# Fitting a minibinder to a DUF488 protein

How can a small protein grip a surface where charged and greasy side chains sit side by side? The site on this DUF488 domain-containing protein from Actinomycetota mixes lysine, arginine and acidic residues with small hydrophobic patches and a stretch of strand. Covering such a surface displaces water from polar groups, a cost that well-placed partners can repay.

The target sequence: MTAHHQIFEIVSVGYERRTIEEFVAILNVNRIELLVDVRLNPISRKRGFSKTALARALAEVGIVYRHERSLGNPKENRDPFRLGHQSARDRYVRHLQNGASAAYGSVITLARDGRIALLCYEREHSDCHRSCILEIAQEEFPDLRVLTL

The starting minibinder, 92 residues long: MSRIERIIRLLLKDPSPDDIEDALITVKYAKFDPAEVAEAFKSLEKSVPADEEELRRLFRELREAAEKGDIDPKVIIAKAVIALALIKKRKQ

The predicted pose of the binder on its target:
């Protein structure tokens, strides 16, 4: 047993301004066991970050990959969210509580069983809907720690 | 928990077709040895609820196949993934 299995923590990470090599290295150094991709559409023009290529790179270093489409931020909500509009954050929280509640619960369960990271594009945690997921999670579970990379 | 066990446990709770695809991608590109696979299915076999005999039998058979060592470890894990998809389909 290792100490990190007793720590209830979720890592927040984006791939903006990172190569696939840098991204995988950061996850390895932080001992990530499972990457949960919370992009609505796991497609990218950046080499290595579309779903299959990303999952392959992770598998080669022993990191399990899972895409949770239901945790994605609807396309029309992405720009307002990045601009900091409170209404966009409220819409995402409502989505999380209604259409995505099962996936949200799964993330919590998975985080208790291992060291997981939530992935989307934005380098800055606050620019991505992953920040809403983790804010709600910390409100529900005060012992949950969040590490932003 | 081992990465093999994690792959399989992600599929025990109502897996979607996307969940199956994600698992198969990981299995395709990861490297496993027979001992790692055997230990994962031993742990999974022990964790099966009492009323899930079909699932327990599946994990026992895959553990035994891994212990025997004459089947590619990836094939053993892929069989688990496919069998779990089929078991879910029959229960719907």
């Amino acid at each position: 047993m290792t100490a990190h299995h007793q720590i209830f923590e979720i890592v927040s990470v984006g791939y903006e301004r990172r190569t696939i090599e840098e991204f995988v290295a950061i996850l390895n150094v932080n001992r990530i066991e499972l990457l949960v991709d919370v992009r609505l559409n796991p497609i990218s023009r950046k080499r290595g970050f579309s779903k299959t290529a990303l999952a392959r790179a992770l598998a080669e270093v022993g990191i399990v990959y899972r895409h949770e489409r239901s945790l994605g931020n609807p396309k029309e909500n992405r720009d307002p969210f990045r601009l900091g509009h409170q209404s966009a954050r409220d819409r995402y929280v409502r989505h999380l509580q209604n259409g995505a509640s099962a996936a949200y619960g799964s993330v919590i369960t998975l985080a208790r069983d291992g060291r997981i990271a939530l992935l989307c594009y934005e380098r800055e945690h606050s620019d991505c809907h992953r920040s809403c997921i983790l804010e709600i999670a910390q409100e529900e579970f005060p012992d949950l720690r969040v590490l932003t990379l | 928990m081992s990465r093999i066990e994690r792959i399989i446990r992600l599929l025990l709770k109502d897996p979607s077709p996307d969940d199956i695809e994600d698992a198969l991608i990981t299995v395709k590109y990861a490297k496993f040895d027979p001992a790692e696979v055997a230990e994962a299915f031993k742990s999974l076999e022990k964790s099966v609820p009492a009323d899930e005999e079909e699932l327990r039998r599946l994990f026992r058979e895959l553990r035994e196949a891994a212990e025997k060592g004459d089947i590619d470890p990836k094939v053993i894990i892929a069989k688990a993934v496919i069998a779990l998809a089929l078991i879910k389909k029959r229960k719907q």

All structures here are computed, and every verdict on binding is a prediction drawn from the modeled interface, with nothing measured. Each variant is built on the baseline, the best design so far, and compared with it.

## 1. What do D22H and A30L do?

The binder's D22, in helix 2, forms a salt bridge with the target's K51, rests against its Y65 and hydrogen-bonds to the backbone of its H67. Binder loop residue A30 grazes target A59.

The variant underperforms badly in silico and is dropped. It has no reliable docked arrangement, so new contacts cannot be read. Losing the aspartate's charge is a plausible cause, though A30L may contribute.

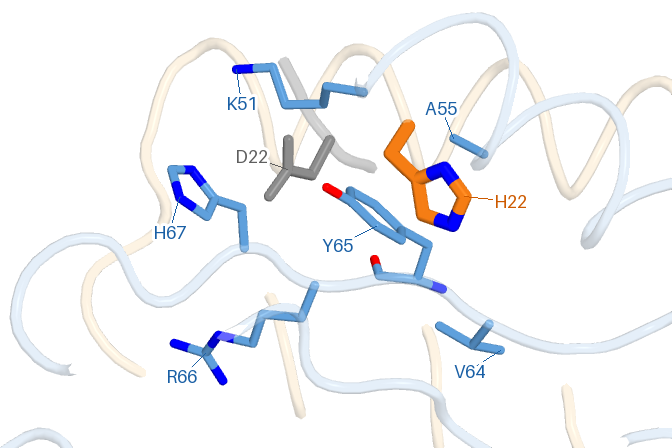
D22H near target K51, Y65 and H67, with the old side chain gray, the new one orange and target residues blue. Throughout, dashed lines are the polar contacts of just the one model drawn; the text goes by what most predictions agree on, which may be fewer bonds.

## 2. How do K13A and D19H fare?

Binder K13, in a loop, has no lasting contact with the target. D19, in helix 2, pairs with target R66 but also lies near the negative charge of target E68.

This pair is predicted to boost binding and becomes the baseline. H19 lies against R66 and hydrogen-bonds to both R66 and E68, while A13 makes no steady contact. Relief of the repulsion probably helps, but the substitutions are not tested separately.

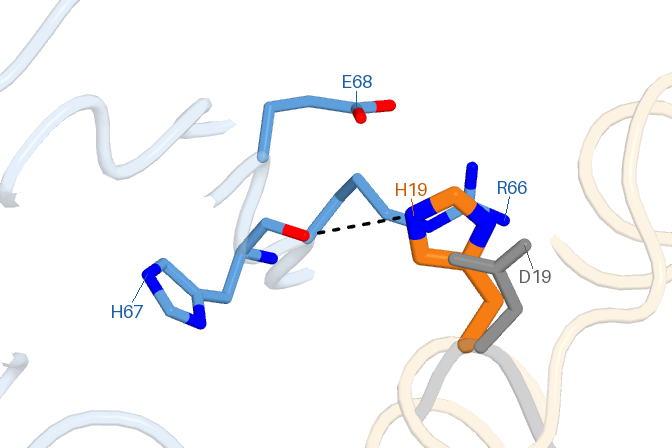
D19H beside target R66, H67 and E68.

## 3. What happens with L10N and H19Q?

In the binder's helix 1, L10 nestles against target L34, R66 and L110. Binder H19 links target R66 and E68.

Predicted binding falls sharply, and no trustworthy pose emerges. Asparagine may be too polar for the leucine's greasy surroundings, and glutamine lacks the histidine ring. Either could matter, and neither is kept.

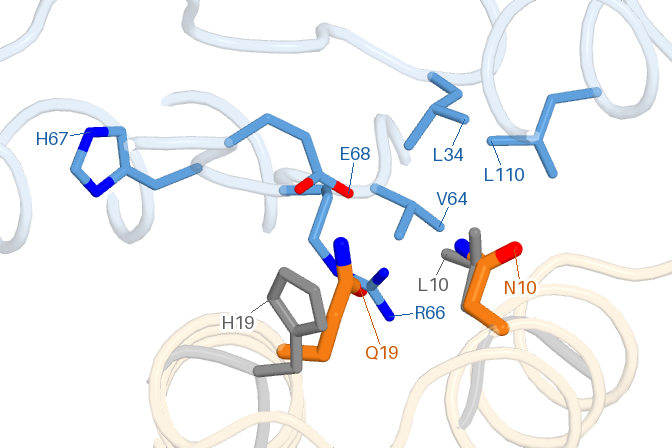
L10N and H19Q laid onto the earlier design's pose, near target L34, R66, E68 and L110.

## 4. Where do I7L and D22V lead?

Binder I7, in helix 1, leans on target V64, while D22 engages target K51, Y65 and H67.

The variant is predicted to bind more weakly, so the baseline stays. L7 only brushes V64. V22 touches K51 and Y65 but can form neither a salt bridge nor a side-chain hydrogen bond. Binder D18 now pairs with K51, apparently without making up the loss.

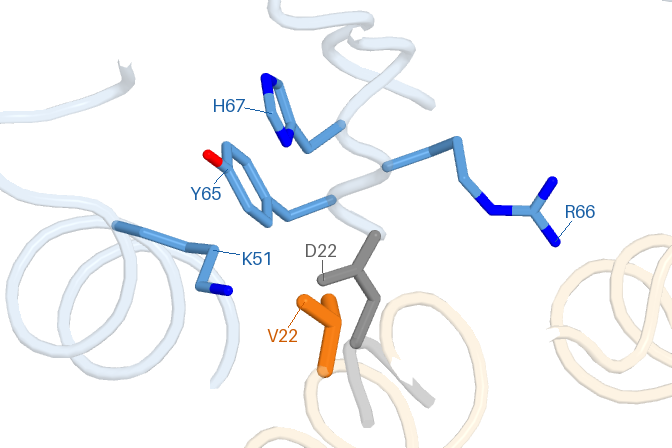
D22V among target K51, Y65 and H67.

## 5. What comes of D14L and A80G?

The binder's loop residue D14 sits near target E68, acid beside acid. A80, in helix 5, has no regular partner on the target.

The variant outperforms the baseline in silico and replaces it. L14 just skims target R66, and G80 remains out of contact. Binder R3 and R6 gain hydrogen bonds to the target backbone at G62 and D113, respectively, while L10 loses some packing. Removing another repulsion is a reasonable explanation, although A80G may share the credit.

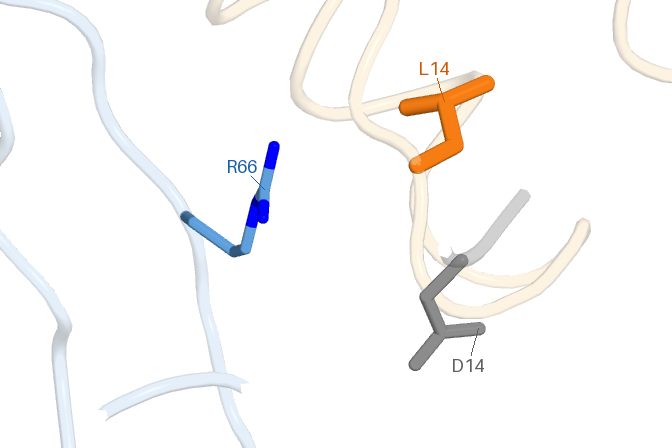
D14L near target R66, with the old binder laid onto the new pose.

## 6. Do P15I and S47E change the picture?

Binder P15 lightly touches target R66 and E68 from the same loop. S47, in helix 3, makes no steady contact.

Tighter binding is predicted, and both substitutions carry forward. Their own contacts explain little, since I15 only grazes R66 and E47 has no target partner. Nearby, however, binder L11 gains a backbone hydrogen bond to R66, and L14 settles onto target T109 and L110. Replacing the rigid proline may let the loop seat better.

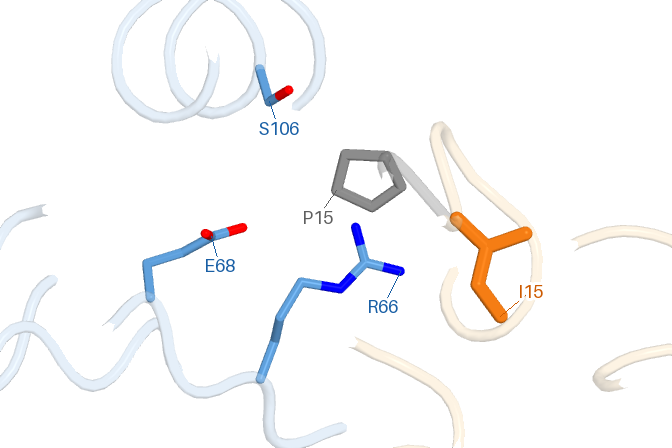
P15I with target R66, E68 and S106.

## 7. What about R6K and A30M?

From helix 1, binder R6 forms salt bridges with target E33 and D113 and hydrogen-bonds to the D113 backbone. Binder A30 now rests on target A59.

Predicted binding is essentially unchanged, and the baseline stands. K6 keeps the E33 bridge and the backbone bond but loses the D113 bridge. M30 reaches target A59, G62 and I63. Both changes may be harmless, or they may offset each other.

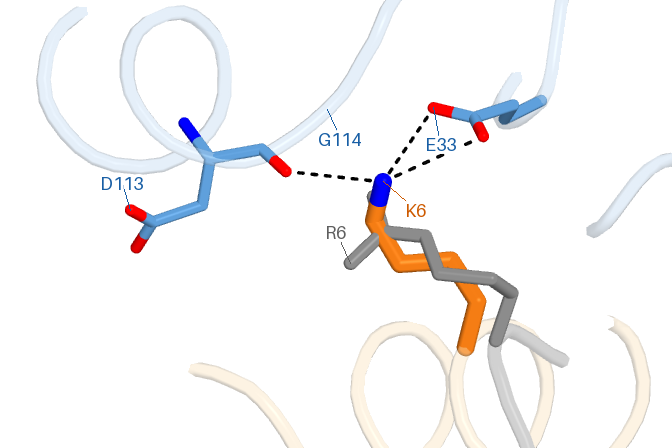
R6K beside target E33, D113 and G114.

## 8. How does the site respond to H19W and D22M?

Binder H19 lies against target R66 and E68, hydrogen-bonding to the latter. D22 holds its polar links to target K51 and H67.

Together, the substitutions are predicted to diminish binding and are set aside. W19 contacts target V64 and R66, while M22 touches K51 and Y65. The polar bonds at both positions disappear, and added hydrophobic contact seems a poor exchange.

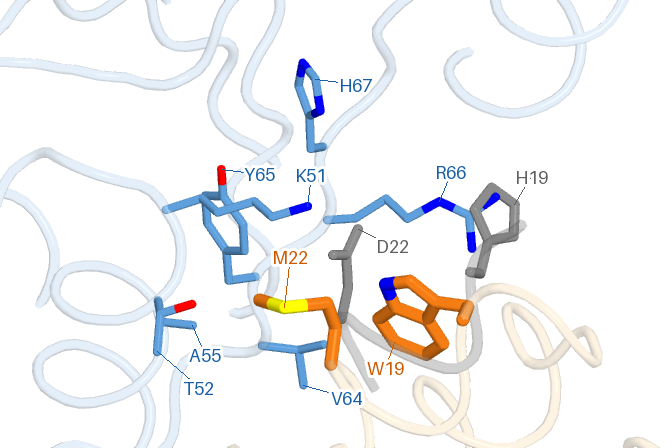
D22M and H19W around target K51, V64, Y65 and R66.

## 9. What follows from L10R and D22F?

Binder L10 now sits against target E33 and V64, with a backbone hydrogen bond to R66. D22 still pairs with target K51.

This variant is predicted to bind far more weakly and is discarded. R10 bridges to E33 and bonds to the backbones of target L110 and G114, but binder R6 loses its hold on D113, suggesting that the arginines compete. F22 touches K51 and Y65 without the aspartate's polar bonds.

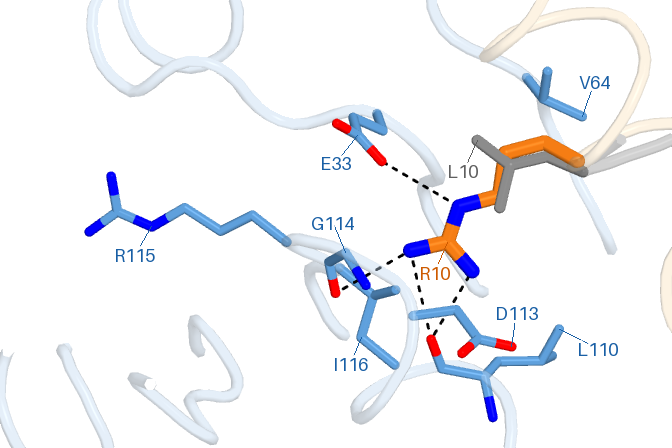
R10 replacing leucine in L10R, near target E33, V64, L110 and G114.

## 10. What is the effect of R6Y and Y29W?

Binder R6 spans target E33 and D113, while Y29, in helix 2, lies along target R56.

The pair underperforms by a wide margin in silico and is not kept. Y6 hydrogen-bonds to E33 but forms no salt bridges, and W29 retains the R56 contact. Binder L10 and L11 lose their backbone bonds to target R66, though L14 gains one. The missing positive charge is the likelier culprit.

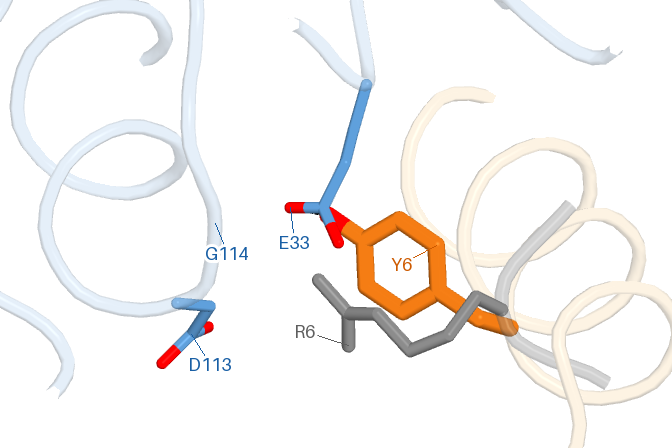
R6Y next to target E33, D113 and G114.

## 11. How do I15V and E21D compare with the baseline?

Binder I15 brushes target R66, and E21, in helix 2, forms a second salt bridge with target K51.

Weaker binding is predicted, so neither is adopted. Each side chain is one carbon smaller, and neither holds a steady contact. D21 retains the charge but probably lacks the reach to pair with K51.

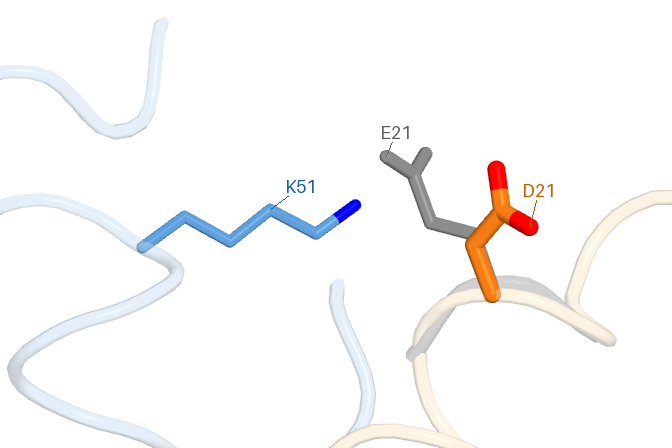
E21D and target K51.

## 12. Do K46E and I71T matter?

Neither binder K46, in helix 3, nor I71, in a loop, regularly touches the target.

The variant performs about the same in silico, leaving the baseline in place. The new residues also stay clear of the target, which likely explains why even a charge reversal goes unnoticed.

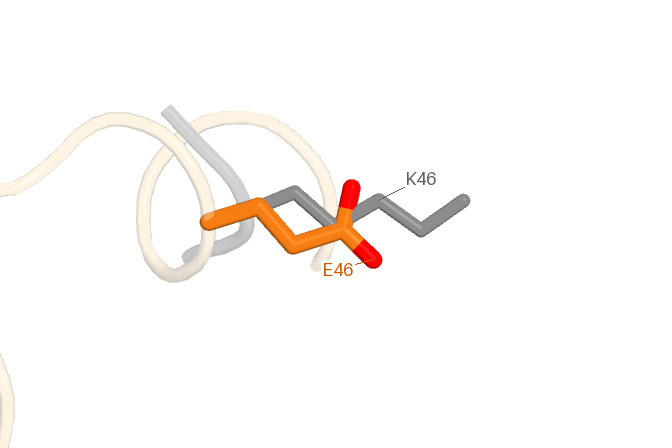
K46E, with no target residue near enough to be drawn.

## 13. What if R6Y is paired with E21V?

Both binder positions supply salt bridges, R6 to target E33 and D113, and E21 to target K51.

The prediction is a steep loss of binding, and the variant is dropped. Y6 touches target H4, E33, D113 and G114 and bonds to the G114 backbone, while V21 has no lasting contact. The tyrosine's broad footprint apparently cannot replace charge pairing lost in two places.

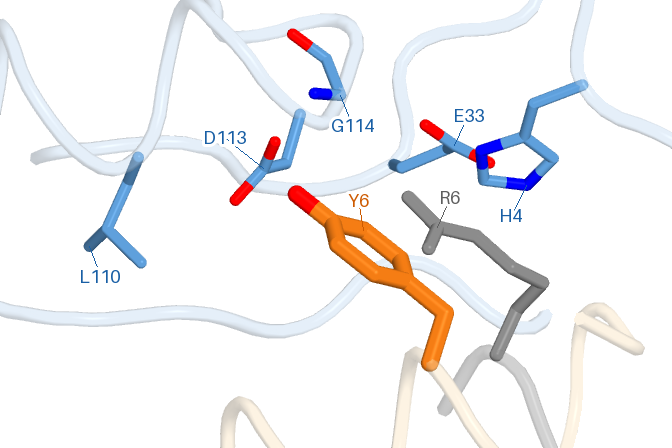
R6Y among target H4, E33, D113 and G114.

## 14. Where do L11W and T26D leave the design?

Binder L11, in helix 1, contacts target V64 and bonds through its backbone to R66. T26, in helix 2, rests on target A59.

Much weaker binding is predicted, and the baseline holds. D26 gains a salt bridge to R66 and a bond to the target's Y65 backbone, and W11 still touches V64. However, binder positions 10, 11 and 13 all lose their backbone bonds to R66, perhaps displaced by the bulky ring or the new charge.

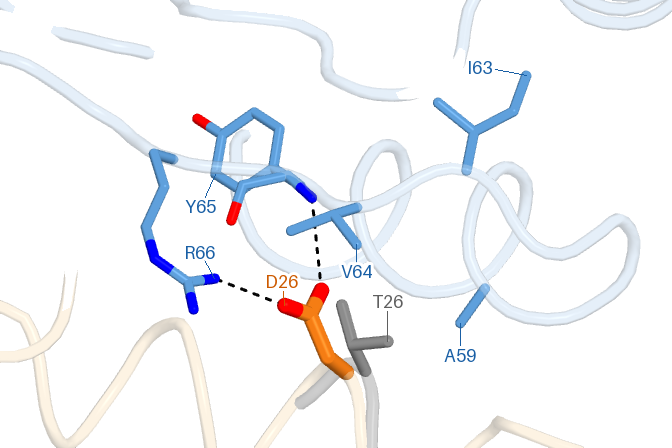
T26D near target A59, V64, Y65 and R66.

## 15. What do T26F and A30L bring?

Binder T26 and A30 both sit against target A59.

They are predicted to diminish binding greatly and are left behind. F26 spreads over target A59, G62, I63 and V64, while L30 only skims A59 and G62. Binder I7 and L10 lose contact with V64, so the ring may crowd out helix 1. Size alone at position 30 is a weaker explanation, since the A30M variant holds level.

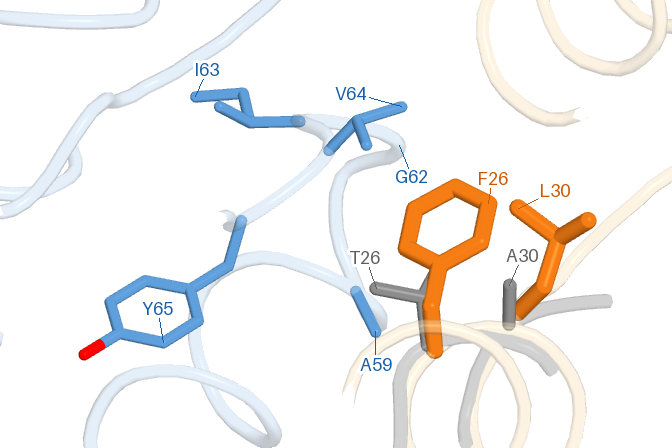
T26F and A30L facing target A59, G62, I63 and V64.

## 16. What happens with R6S and I7L?

Binder R6 pairs with target E33 and D113, and its neighbor I7 fits against target G62 and V64.

The variant underperforms heavily in silico and is not adopted. S6 makes no steady contact, and L7 merely grazes the isoleucine's partners. Binder L10, L11 and A13 lose their backbone bonds to target R66, suggesting that helix 1 shifts without these anchors.

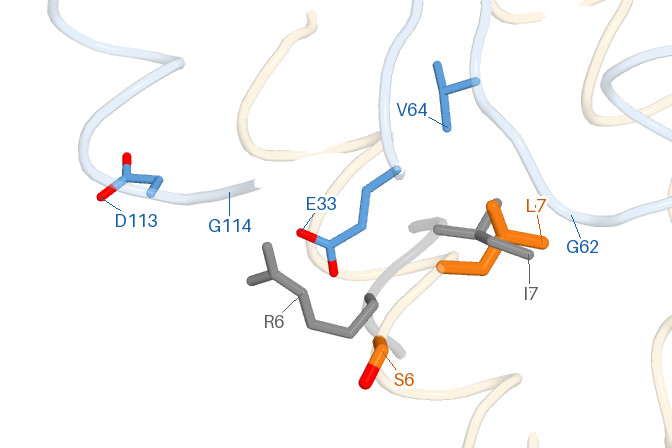
R6S and I7L near target E33, G62, V64 and D113.

## What this target wants from a binder

The best design is variant 6, which carries K13A, D14L, P15I, D19H, S47E and A80G. Its interface is modeled with confidence, and it is predicted to bind far more tightly than the start.

Its sequence: MSRIERIIRLLLALISPDHIEDALITVKYAKFDPAEVAEAFKSLEKEVPADEEELRRLFRELREAAEKGDIDPKVIIAKGVIALALIKKRKQ

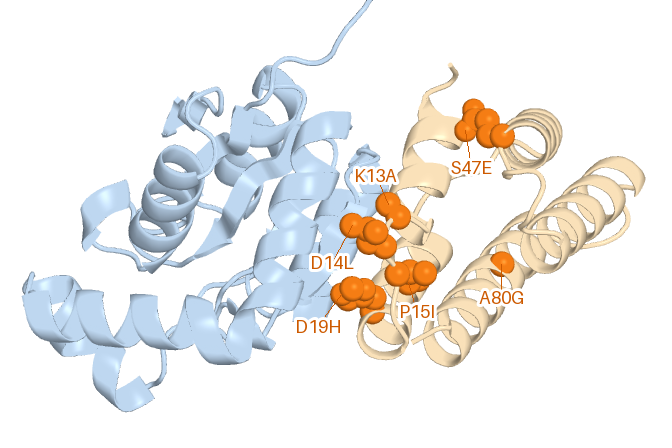
The final complex, with the target pale blue, the binder pale orange and side chains that differ from the start as orange spheres.

The predictions favor two charged anchors. One is a long, positive side chain at binder position 6, arginine or possibly lysine, facing target E33 and D113. The other is the binder's E21 and D22 around target K51, with D22 also bonding to the H67 backbone.

Between them, the models favor aliphatic I7, L10 and L11 over target V64, and a binder backbone free to hydrogen-bond to R66. Binder L14 covers target T109 and L110, and H19 suits the opposite charges of R66 and E68. A compact T26 fits target A59, while binder I25 and Y29 rest on the same target helix.

The predictions argue against acids near target E68, uncharged or shortened anchors, polar side chains at binder position 10, and bulky rings at 11 or 26. Because the substitutions come in pairs, these preferences are inferences, firmest at positions 6 and 22, where several variants agree.